Antibody Fv variants against a putative ribosomal subunit interface protein from Oxalobacter

Target sequence: MAPTIITKGIKAGEAIQEYIQERMDTMLSHTQNSIDYIMIRLSDTNRIKSGFKKRCLIQLSLPGMSPIVVTEFAADMKSAFDSATRRASRLLNKTLSKAKEISHTTMPLYINRPILDLN

Starting Fv, with heavy chain (HC) and light chain (LC) each numbered sequentially: VH: EVQLVQSGAEVKKPGASVKVSCKASGYTFTYSAIHWVRQAPGQGLEWIGGIFLFSLHAKYRQKFQGRVTMTADTSTSTVYMELSSLRSEDTAVYYCARRYFPWISSSFINTLDVWGQGTLVTVSS VL: DVQVTQSPSSLSASVGDRVTITCRSSQSLESPNGFIYLSWYLHKPGKAPQLLIYEASDRASGVPDRFSGSGSGTDFTLTISSLQPEDFATYYCMQDVNDPPTFGQGTKVEIK

Predicted starting complex, target first:
């Protein structure tokens, strides 16, 4: 899956672009059908707060659910992206596990089949 | 050249179904969503639903849930919208429209930027 | 559902006139992701809708400078600074901050 990378006030070099693509492919390797699209926004901030000038926003748009949106700040872009990816991955896994749990516990038996396990 | 080309006009009776096609060209098909919007005579624009072509997941406006199905054939870059249990109020021009997700952009167009020519569907006794 | 309401529903104007159309949303169209989910479309009978403005104020490729968009939050404006013969059409705003995307009822701009 190719994320949409949106830049503002910075130039995202080929190395960081490839790193982002590999990390997104890894994060989504088992959840590809659970994501409609990915948007990543990379920018500098003019706010000199704790020395963290790099900002990374990740949006994961999910079928039938509110999107996951995380924002992280760091001194360099790779660190900001790694932090945002870690949080997005954790929230994604939690959201998908909860959706799977609800579907499993609420599915009624409609068909008398020899080998149908609803749990 | 980015294009969406739709199938031709259709005349249907109440209770029938219609399947409209939308063929995309000039861009990476799977990096997009195709939405369907209709306009009944004398009315405004009404969103019906859309399909994300990476996930193949479709979502529909609630009023159409159960009557509409959106599918895609990635080998031909074609999206289909099927509307069943047709009523006279379903008479409209049906448009497909693209939302595109470029890999890298400093000027991202986050909306429906390219539209098909429209398909007139007439439902009459 | 998020609703958008346009004003006026129709207007008559002459070539060279300044035209202003407003769009009001039932909730903010600004998102934490930094986008404003308001677009403007031009629509002529027998033609596909044409994107004019996205992000409330950004002109789509090939759209003349006489078209401008402004606004934030819930209140948005499309301005045509000097109306041309090809600008007589119906104009729609659209929100897509939340599903389902919704259109305003339209503003028909007619020749006086």
């Amino acid at each position: 899956m190719a994320p949409t990378i949106i830049t503002k006030g910075i130039k995202a070099g080929e190395a960081i672009q490839e790193y982002i693509q590999e990390r997104m492919d890894t994060m989504l390797s088992h959840t590809q059908n659970s994501i409609d699209y990915i948007m990543i926004r990379l920018s500098d901030t003019n706010r000199i707060k704790s020395g963290f000038k790099k900002r990374c926003l990740i949006q994961l748009s999910l079928p039938g659910m509110s999107p996951i949106v995380v924002t992280e700040f760091a001194a360099d872009m790779k660190s900001a992206f790694d932090s945002a990816t870690r949080r997005a991955s954790r929230l994604l896994n939690k959201t998908l596990s909860k959706a799977k749990e609800i579907s499993h516990t609420t599915m009624p038996l409609y068909i008398n089949r020899p080998i149908l396990d609803l749990n | 050249e980015v294009q969406l080309v739709q199938s031709g006009a259709e005349v249907k009776k109440p209770g029938a179904s219609v399947k409209v096609s939308c063929k995309a060209s000039g861009y990476t098909f799977t990096y997009s969503a195709i939405h369907w919007v209709r306009q009944a005579p004398g009315q405004g624009l009404e969103w019906i639903g859309g399909i994300f072509l990476f996930s193949l997941h479709a979502k529909y406006r609630q009023k159409f849930q159960g009557r509409v199905t959106m599918t895609a054939d990635t080998s031909t870059s074609t999206v289909y919208m099927e509307l069943s249990s047709l009523r006279s109020e379903d008479t409209a021009v049906y448009y497909c429209a693209r939302r595109y997700f470029p890999w890298i952009s400093s000027s991202f167009i986050n909306t429906l930027d390219v539209w098909g020519q429209g398909t007139l569907v007439t439902v009459s006794s | 559902d998020v609703q958008v309401t346009q004003s006026p529903s129709s207007l008559s104007a002459s070539v060279g006139d300044r035209v202003t159309i407003t769009c009001r949303s039932s909730q903010s169209l600004e998102s934490p992701n930094g986008f404003i989910y308001l677009s403007w479309y031009l629509h002529k009978p027998g033609k596909a809708p044409q994107l004019l403005i996205y992000e409330a104020s950004d002109r789509a490729s090939g759209v003349p400078d006489r078209f401008s968009g402004s606004g934030s939050g819930t209140d948005f404006t499309l301005t045509i600074s000097s109306l041309q013969p090809e600008d007589f059409a119906t104009y729609y705003c659209m929100q897509d901050v939340n599903d389902p995307p919704t259109f305003g009822q339209g503003t028909k701009v007619e020749i006086k």

All structures and binding effects described here were computed, not measured.

1. HC S105D was predicted to impair binding severely. In the parent sequence, this CDR-H3 serine formed backbone-to-backbone hydrogen bonds with target strand residues I5 and T7, whereas the variant could not be placed reliably on the target. A charged side chain may have been hard to accommodate so close to the paired backbones. Serine was retained.

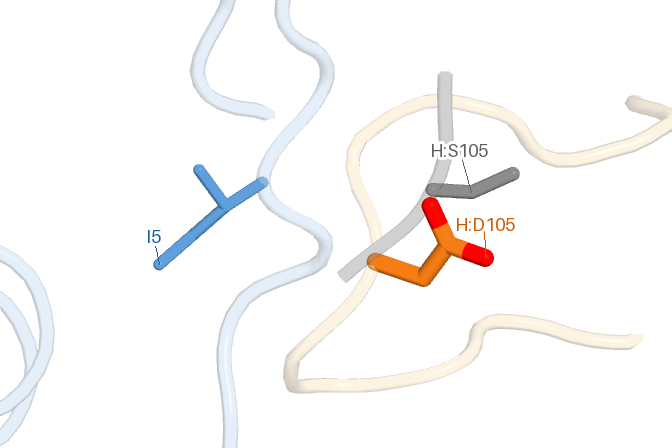
HC S105D overlaid on the parent pose near target I5, with the old side chain gray, the new one orange and the target's residues blue. Dashes in these pictures mark polar contacts in a single prediction; the discussion ignores those that don't recur across predictions.

2. With HC F108G, predicted affinity was far lower. The CDR-H3 phenylalanine had rested against target T4, I6 and M39, and no dependable binding mode emerged without it. Glycine removes the ring and loosens the backbone, either of which could have destabilized the loop on this largely nonpolar patch. The substitution was dropped.

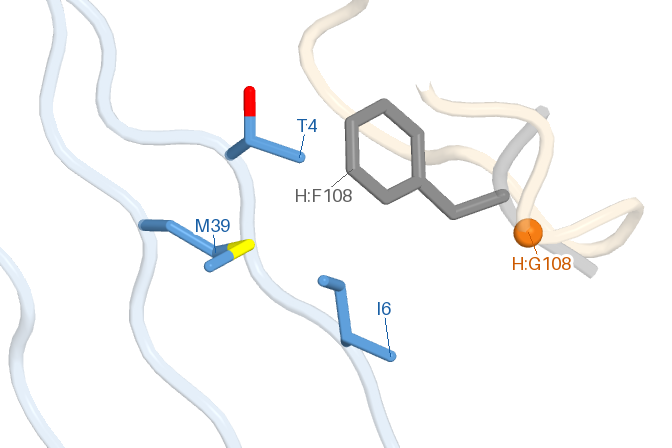
HC F108G overlaid on the parent pose, with target T4, I6 and M39.

3. The HC P102Y variant was expected to be a much weaker binder. Proline had packed against target T4 and made a backbone hydrogen bond to it; the tyrosine variant had no well-defined position on the target. Proline's compact, constrained ring plausibly shaped CDR-H3 for its approach to the strand. The parent sequence stood.

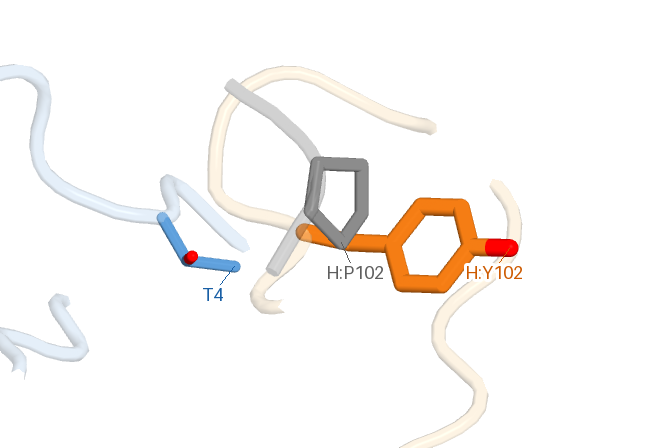
HC P102Y superimposed on the parent pose beside target T4.

4. Combining HC F52H with HC P102Y sharply reduced predicted binding. HC F52, in CDR-H2, had lain against target D36 and Y37, and HC P102 against target T4, but the variant complex was too uncertain to assign contacts. Since HC P102Y alone had already caused a large loss, the histidine's effect could not be judged. Neither substitution was kept.

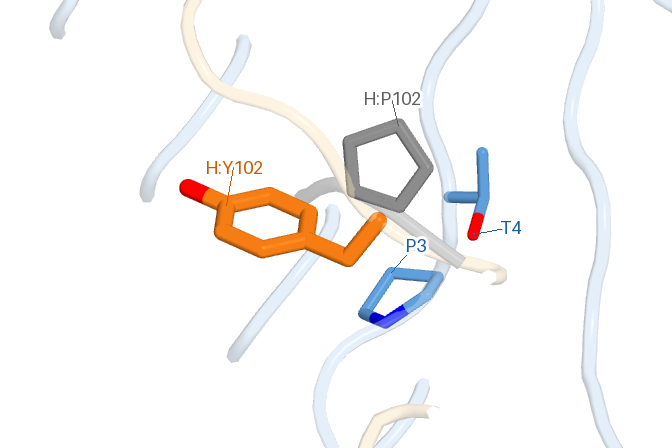
HC P102Y in the double variant, overlaid on the parent pose with target P3 and T4.

5. HC Y31I, HC S55I and HC S106K together made the modelled interface deteriorate greatly. Previously, HC Y31 had contacted target A2, HC S55 had hydrogen-bonded to target D36, and HC S106 had grazed target T7. No trustworthy arrangement was found for the variant. Isoleucine cannot replace a serine hydroxyl as a partner for aspartate, which offered one possible explanation, although no substitution was isolated. All three were discarded.

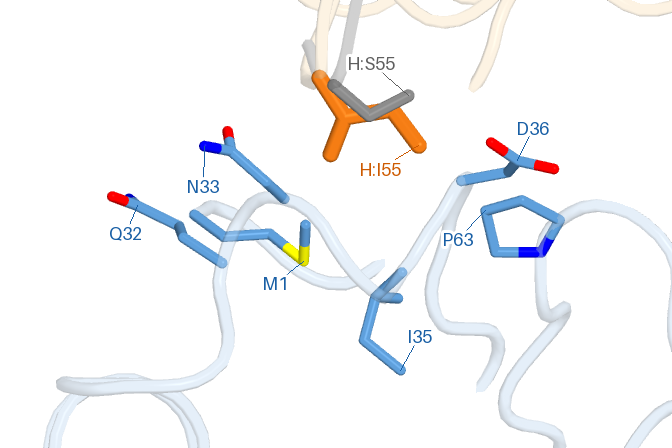
HC S55I superimposed on the parent pose, among target residues including Q32, N33, I35, D36 and P63.

6. Pairing HC F54R with LC G34E improved predicted binding. HC F54 had contacted target M1 and Q32, and arginine kept only M1. In CDR-L1, glycine had scarcely reached target R41, whereas glutamate formed salt bridges with target R41 and R55 and packed against L57. Elsewhere, LC D99 gained contact with target Y110, and LC N33 lost its backbone hydrogen bond to target R41. An acid facing basic strand residues was a plausible source of the gain, but the two substitutions were not tested separately. This variant became the parent sequence.

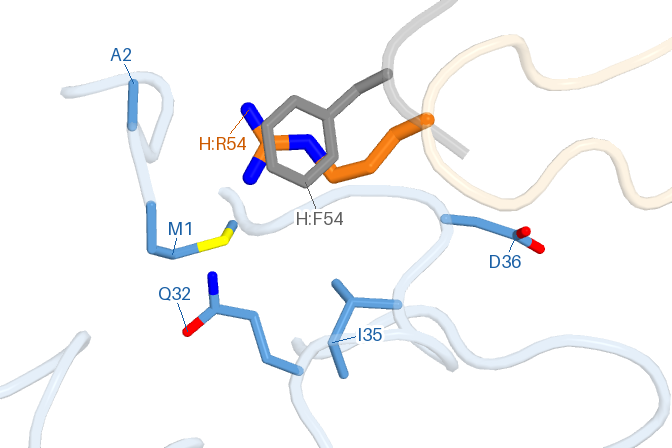
HC F54R with target M1, A2, Q32, I35 and D36.

7. Predicted affinity was lower for the combination of HC I104W, LC P32W and LC N98V. HC W104 kept the isoleucine's contacts with target I5 and Q17 and added T7 and A12. LC P32 had packed against target P114, while its replacement only skimmed target R55, L57 and L118. LC N98 had lightly touched target Y110 and N112, and valine found no consistent partner. The light-chain losses may have outweighed the broader heavy-chain contact, or that extra contact may itself have fitted poorly. None was carried forward.

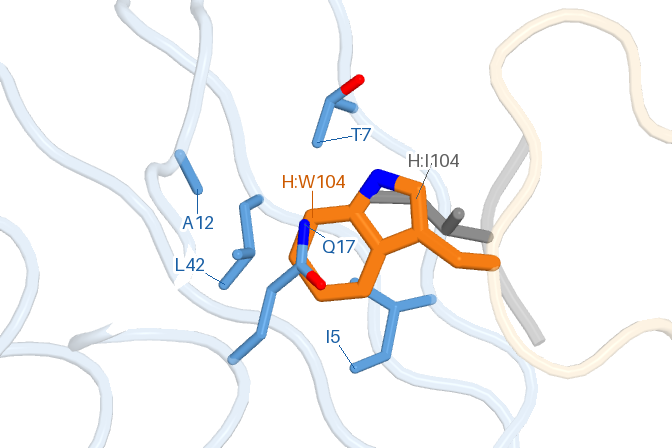
HC I104W with target I5, T7, A12, Q17 and L42.

8. HC S105F gave a far lower predicted affinity. The serine's backbone had paired with target I5 and T7, but the variant's placement was unreliable. With both aspartate and phenylalanine disfavored, charge alone seemed an insufficient explanation; the close approach of the backbones probably left room for only a small side chain. Serine stayed.

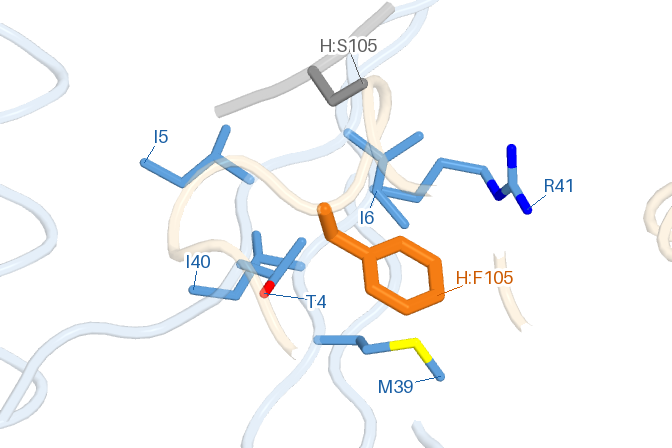
HC S105F overlaid on the parent pose, with target T4, I5, I6, M39, I40 and R41.

9. HC P102L was predicted to impair binding greatly. The model gave no dependable complex to compare with proline's packing and backbone hydrogen bond at target T4. Leucine, though nonpolar and smaller than tyrosine, was also poorly tolerated, suggesting that proline's particular geometry mattered. The parent sequence was kept.

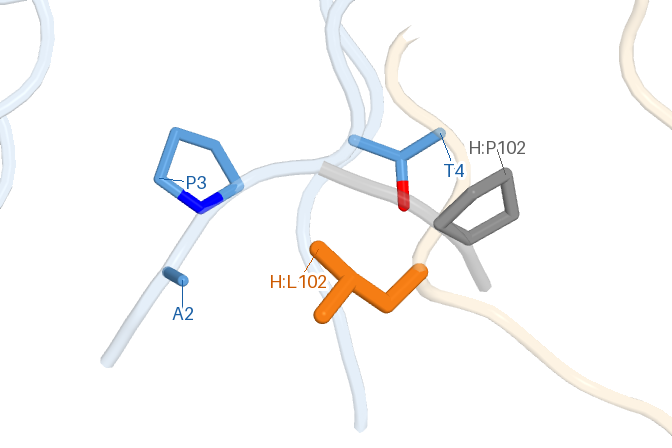
HC P102L beside target A2, P3 and T4.

10. With HC S106H and LC D99L, predicted binding was essentially unchanged. Histidine turned a marginal contact with target T7 into a hydrogen bond. In CDR-L3, leucine gave up the aspartate's packing against target Y110 and merely brushed L116 and N119, while the Fv shifted on the target. A gain and a loss may have cancelled, or both effects may have been small. The pair was not adopted.

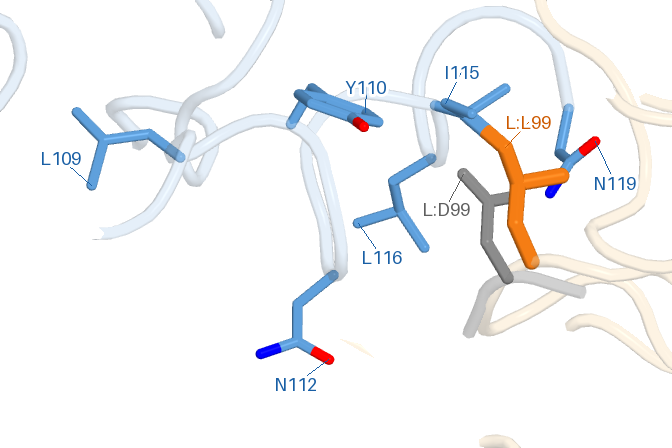
LC D99L with target L109, Y110, N112, I115, L116 and N119.

11. The LC D99I variant was expected to be a stronger binder. The binding orientation shifted, and isoleucine packed against target I115 and D117 instead of Y110. HC R99 gained contact with target N119, although LC E34 lost its salt bridge to target R41. The beta-branched side chain may have suited the target's C-terminal loop. Hydrophobicity alone was a doubtful explanation, since leucine had brought no gain, albeit alongside another substitution. LC D99I joined the parent sequence.

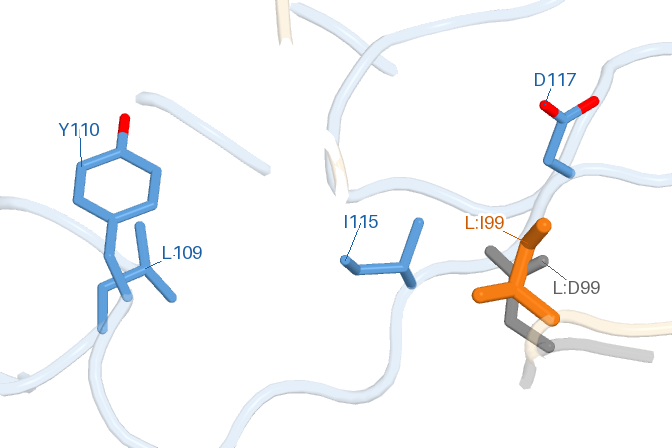
LC D99I with target L109, Y110, I115 and D117.

12. LC Y37L left predicted affinity about the same. The tyrosine had rested against target N119, whereas leucine made only glancing contact with target L118. LC N33 regained its backbone hydrogen bond to target R41, and LC I99 lost contact with target I115. These changes may have roughly balanced. Tyrosine was retained.

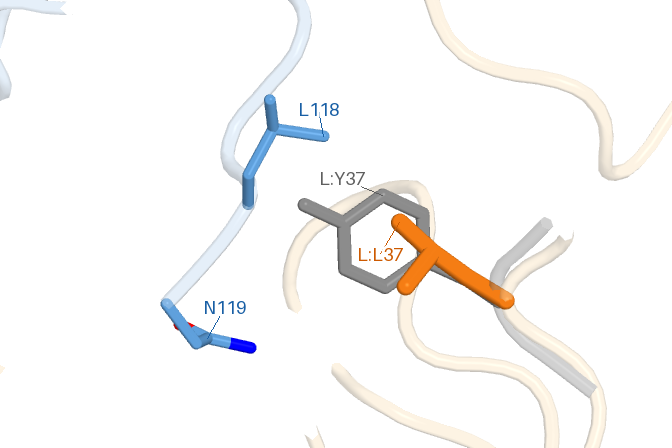
LC Y37L beside target L118 and N119.

13. HC S105F, now made in the parent sequence carrying LC I99, again reduced predicted binding drastically. Where serine had supported backbone pairing with target I5 and T7, phenylalanine yielded no credible placement. The altered contacts at the target's C-terminal loop apparently could not compensate for a disturbance at the strand. The substitution was discarded.

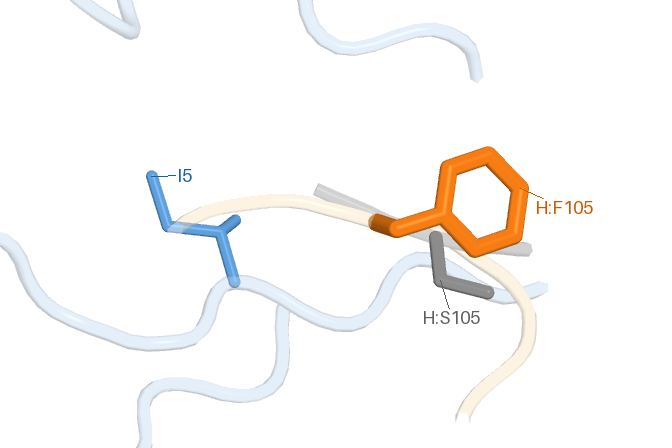
HC S105F near target I5.

14. With HC F101M, LC S31G and LC P101F, the modelled interface improved. Methionine preserved the backbone hydrogen bond to target T4 and the packing against target Y37. LC position 31 had no persistent target contact before or after. LC P101 had also lacked one, while phenylalanine lightly touched target D117, L118 and N119. Elsewhere, LC P32 gained packing against target I115 and L116, LC N33 recovered its backbone hydrogen bond to target R41, and LC I99 lost target I115. The substituted residues' own contacts explained little, so the benefit may have come from resettling of the light-chain loops. All three were kept, with none individually credited.

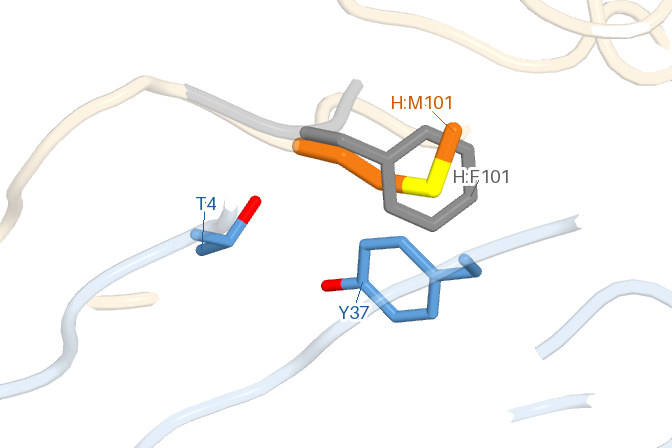
HC F101M with target T4 and Y37.

The best design came from trial 14 and carried HC F54R, HC F101M, LC S31G, LC G34E, LC D99I and LC P101F. Its complex was modelled with confidence, and its predicted affinity was far higher than that of the starting Fv.

Final sequence: VH: EVQLVQSGAEVKKPGASVKVSCKASGYTFTYSAIHWVRQAPGQGLEWIGGIFLRSLHAKYRQKFQGRVTMTADTSTSTVYMELSSLRSEDTAVYYCARRYMPWISSSFINTLDVWGQGTLVTVSS VL: DVQVTQSPSSLSASVGDRVTITCRSSQSLEGPNEFIYLSWYLHKPGKAPQLLIYEASDRASGVPDRFSGSGSGTDFTLTISSLQPEDFATYYCMQDVNIPFTFGQGTKVEIK

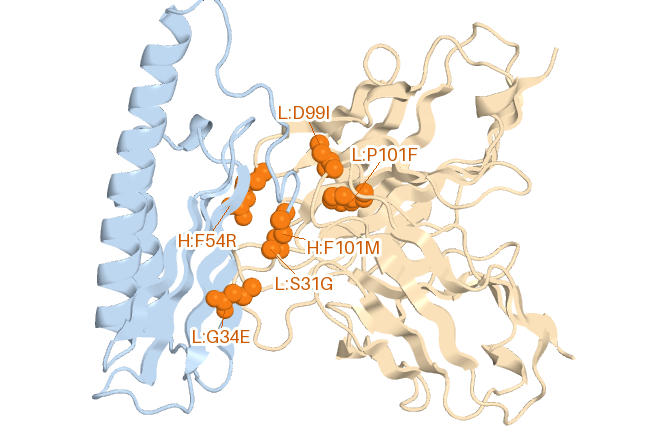
The whole final complex, with the target pale blue, the Fv pale orange and the side chains that differ from the start as orange spheres.

Overall, the predictions favored a CDR-H3 that paired with the target's N-terminal strand through the backbones of HC W103 and S105. They preferred proline at HC 102, a small serine at HC 105, and phenylalanine at HC 108 covering target T4, I6 and M39. In CDR-H2, the best model had the aromatic HC F52 against target Y37, with polar HC S55 and H57 hydrogen-bonding to target D36.

On the light chain, the favored designs placed an acid at LC 34 opposite target R55 and isoleucine at LC 99 against the target's C-terminal loop. In the final model, LC P32 also met target I115 and L116, while HC H35, W47, F52 and K59 gathered around target L118. The predictions argued against charged or bulky residues at HC 105, tyrosine or leucine at HC 102, and glycine at HC 108.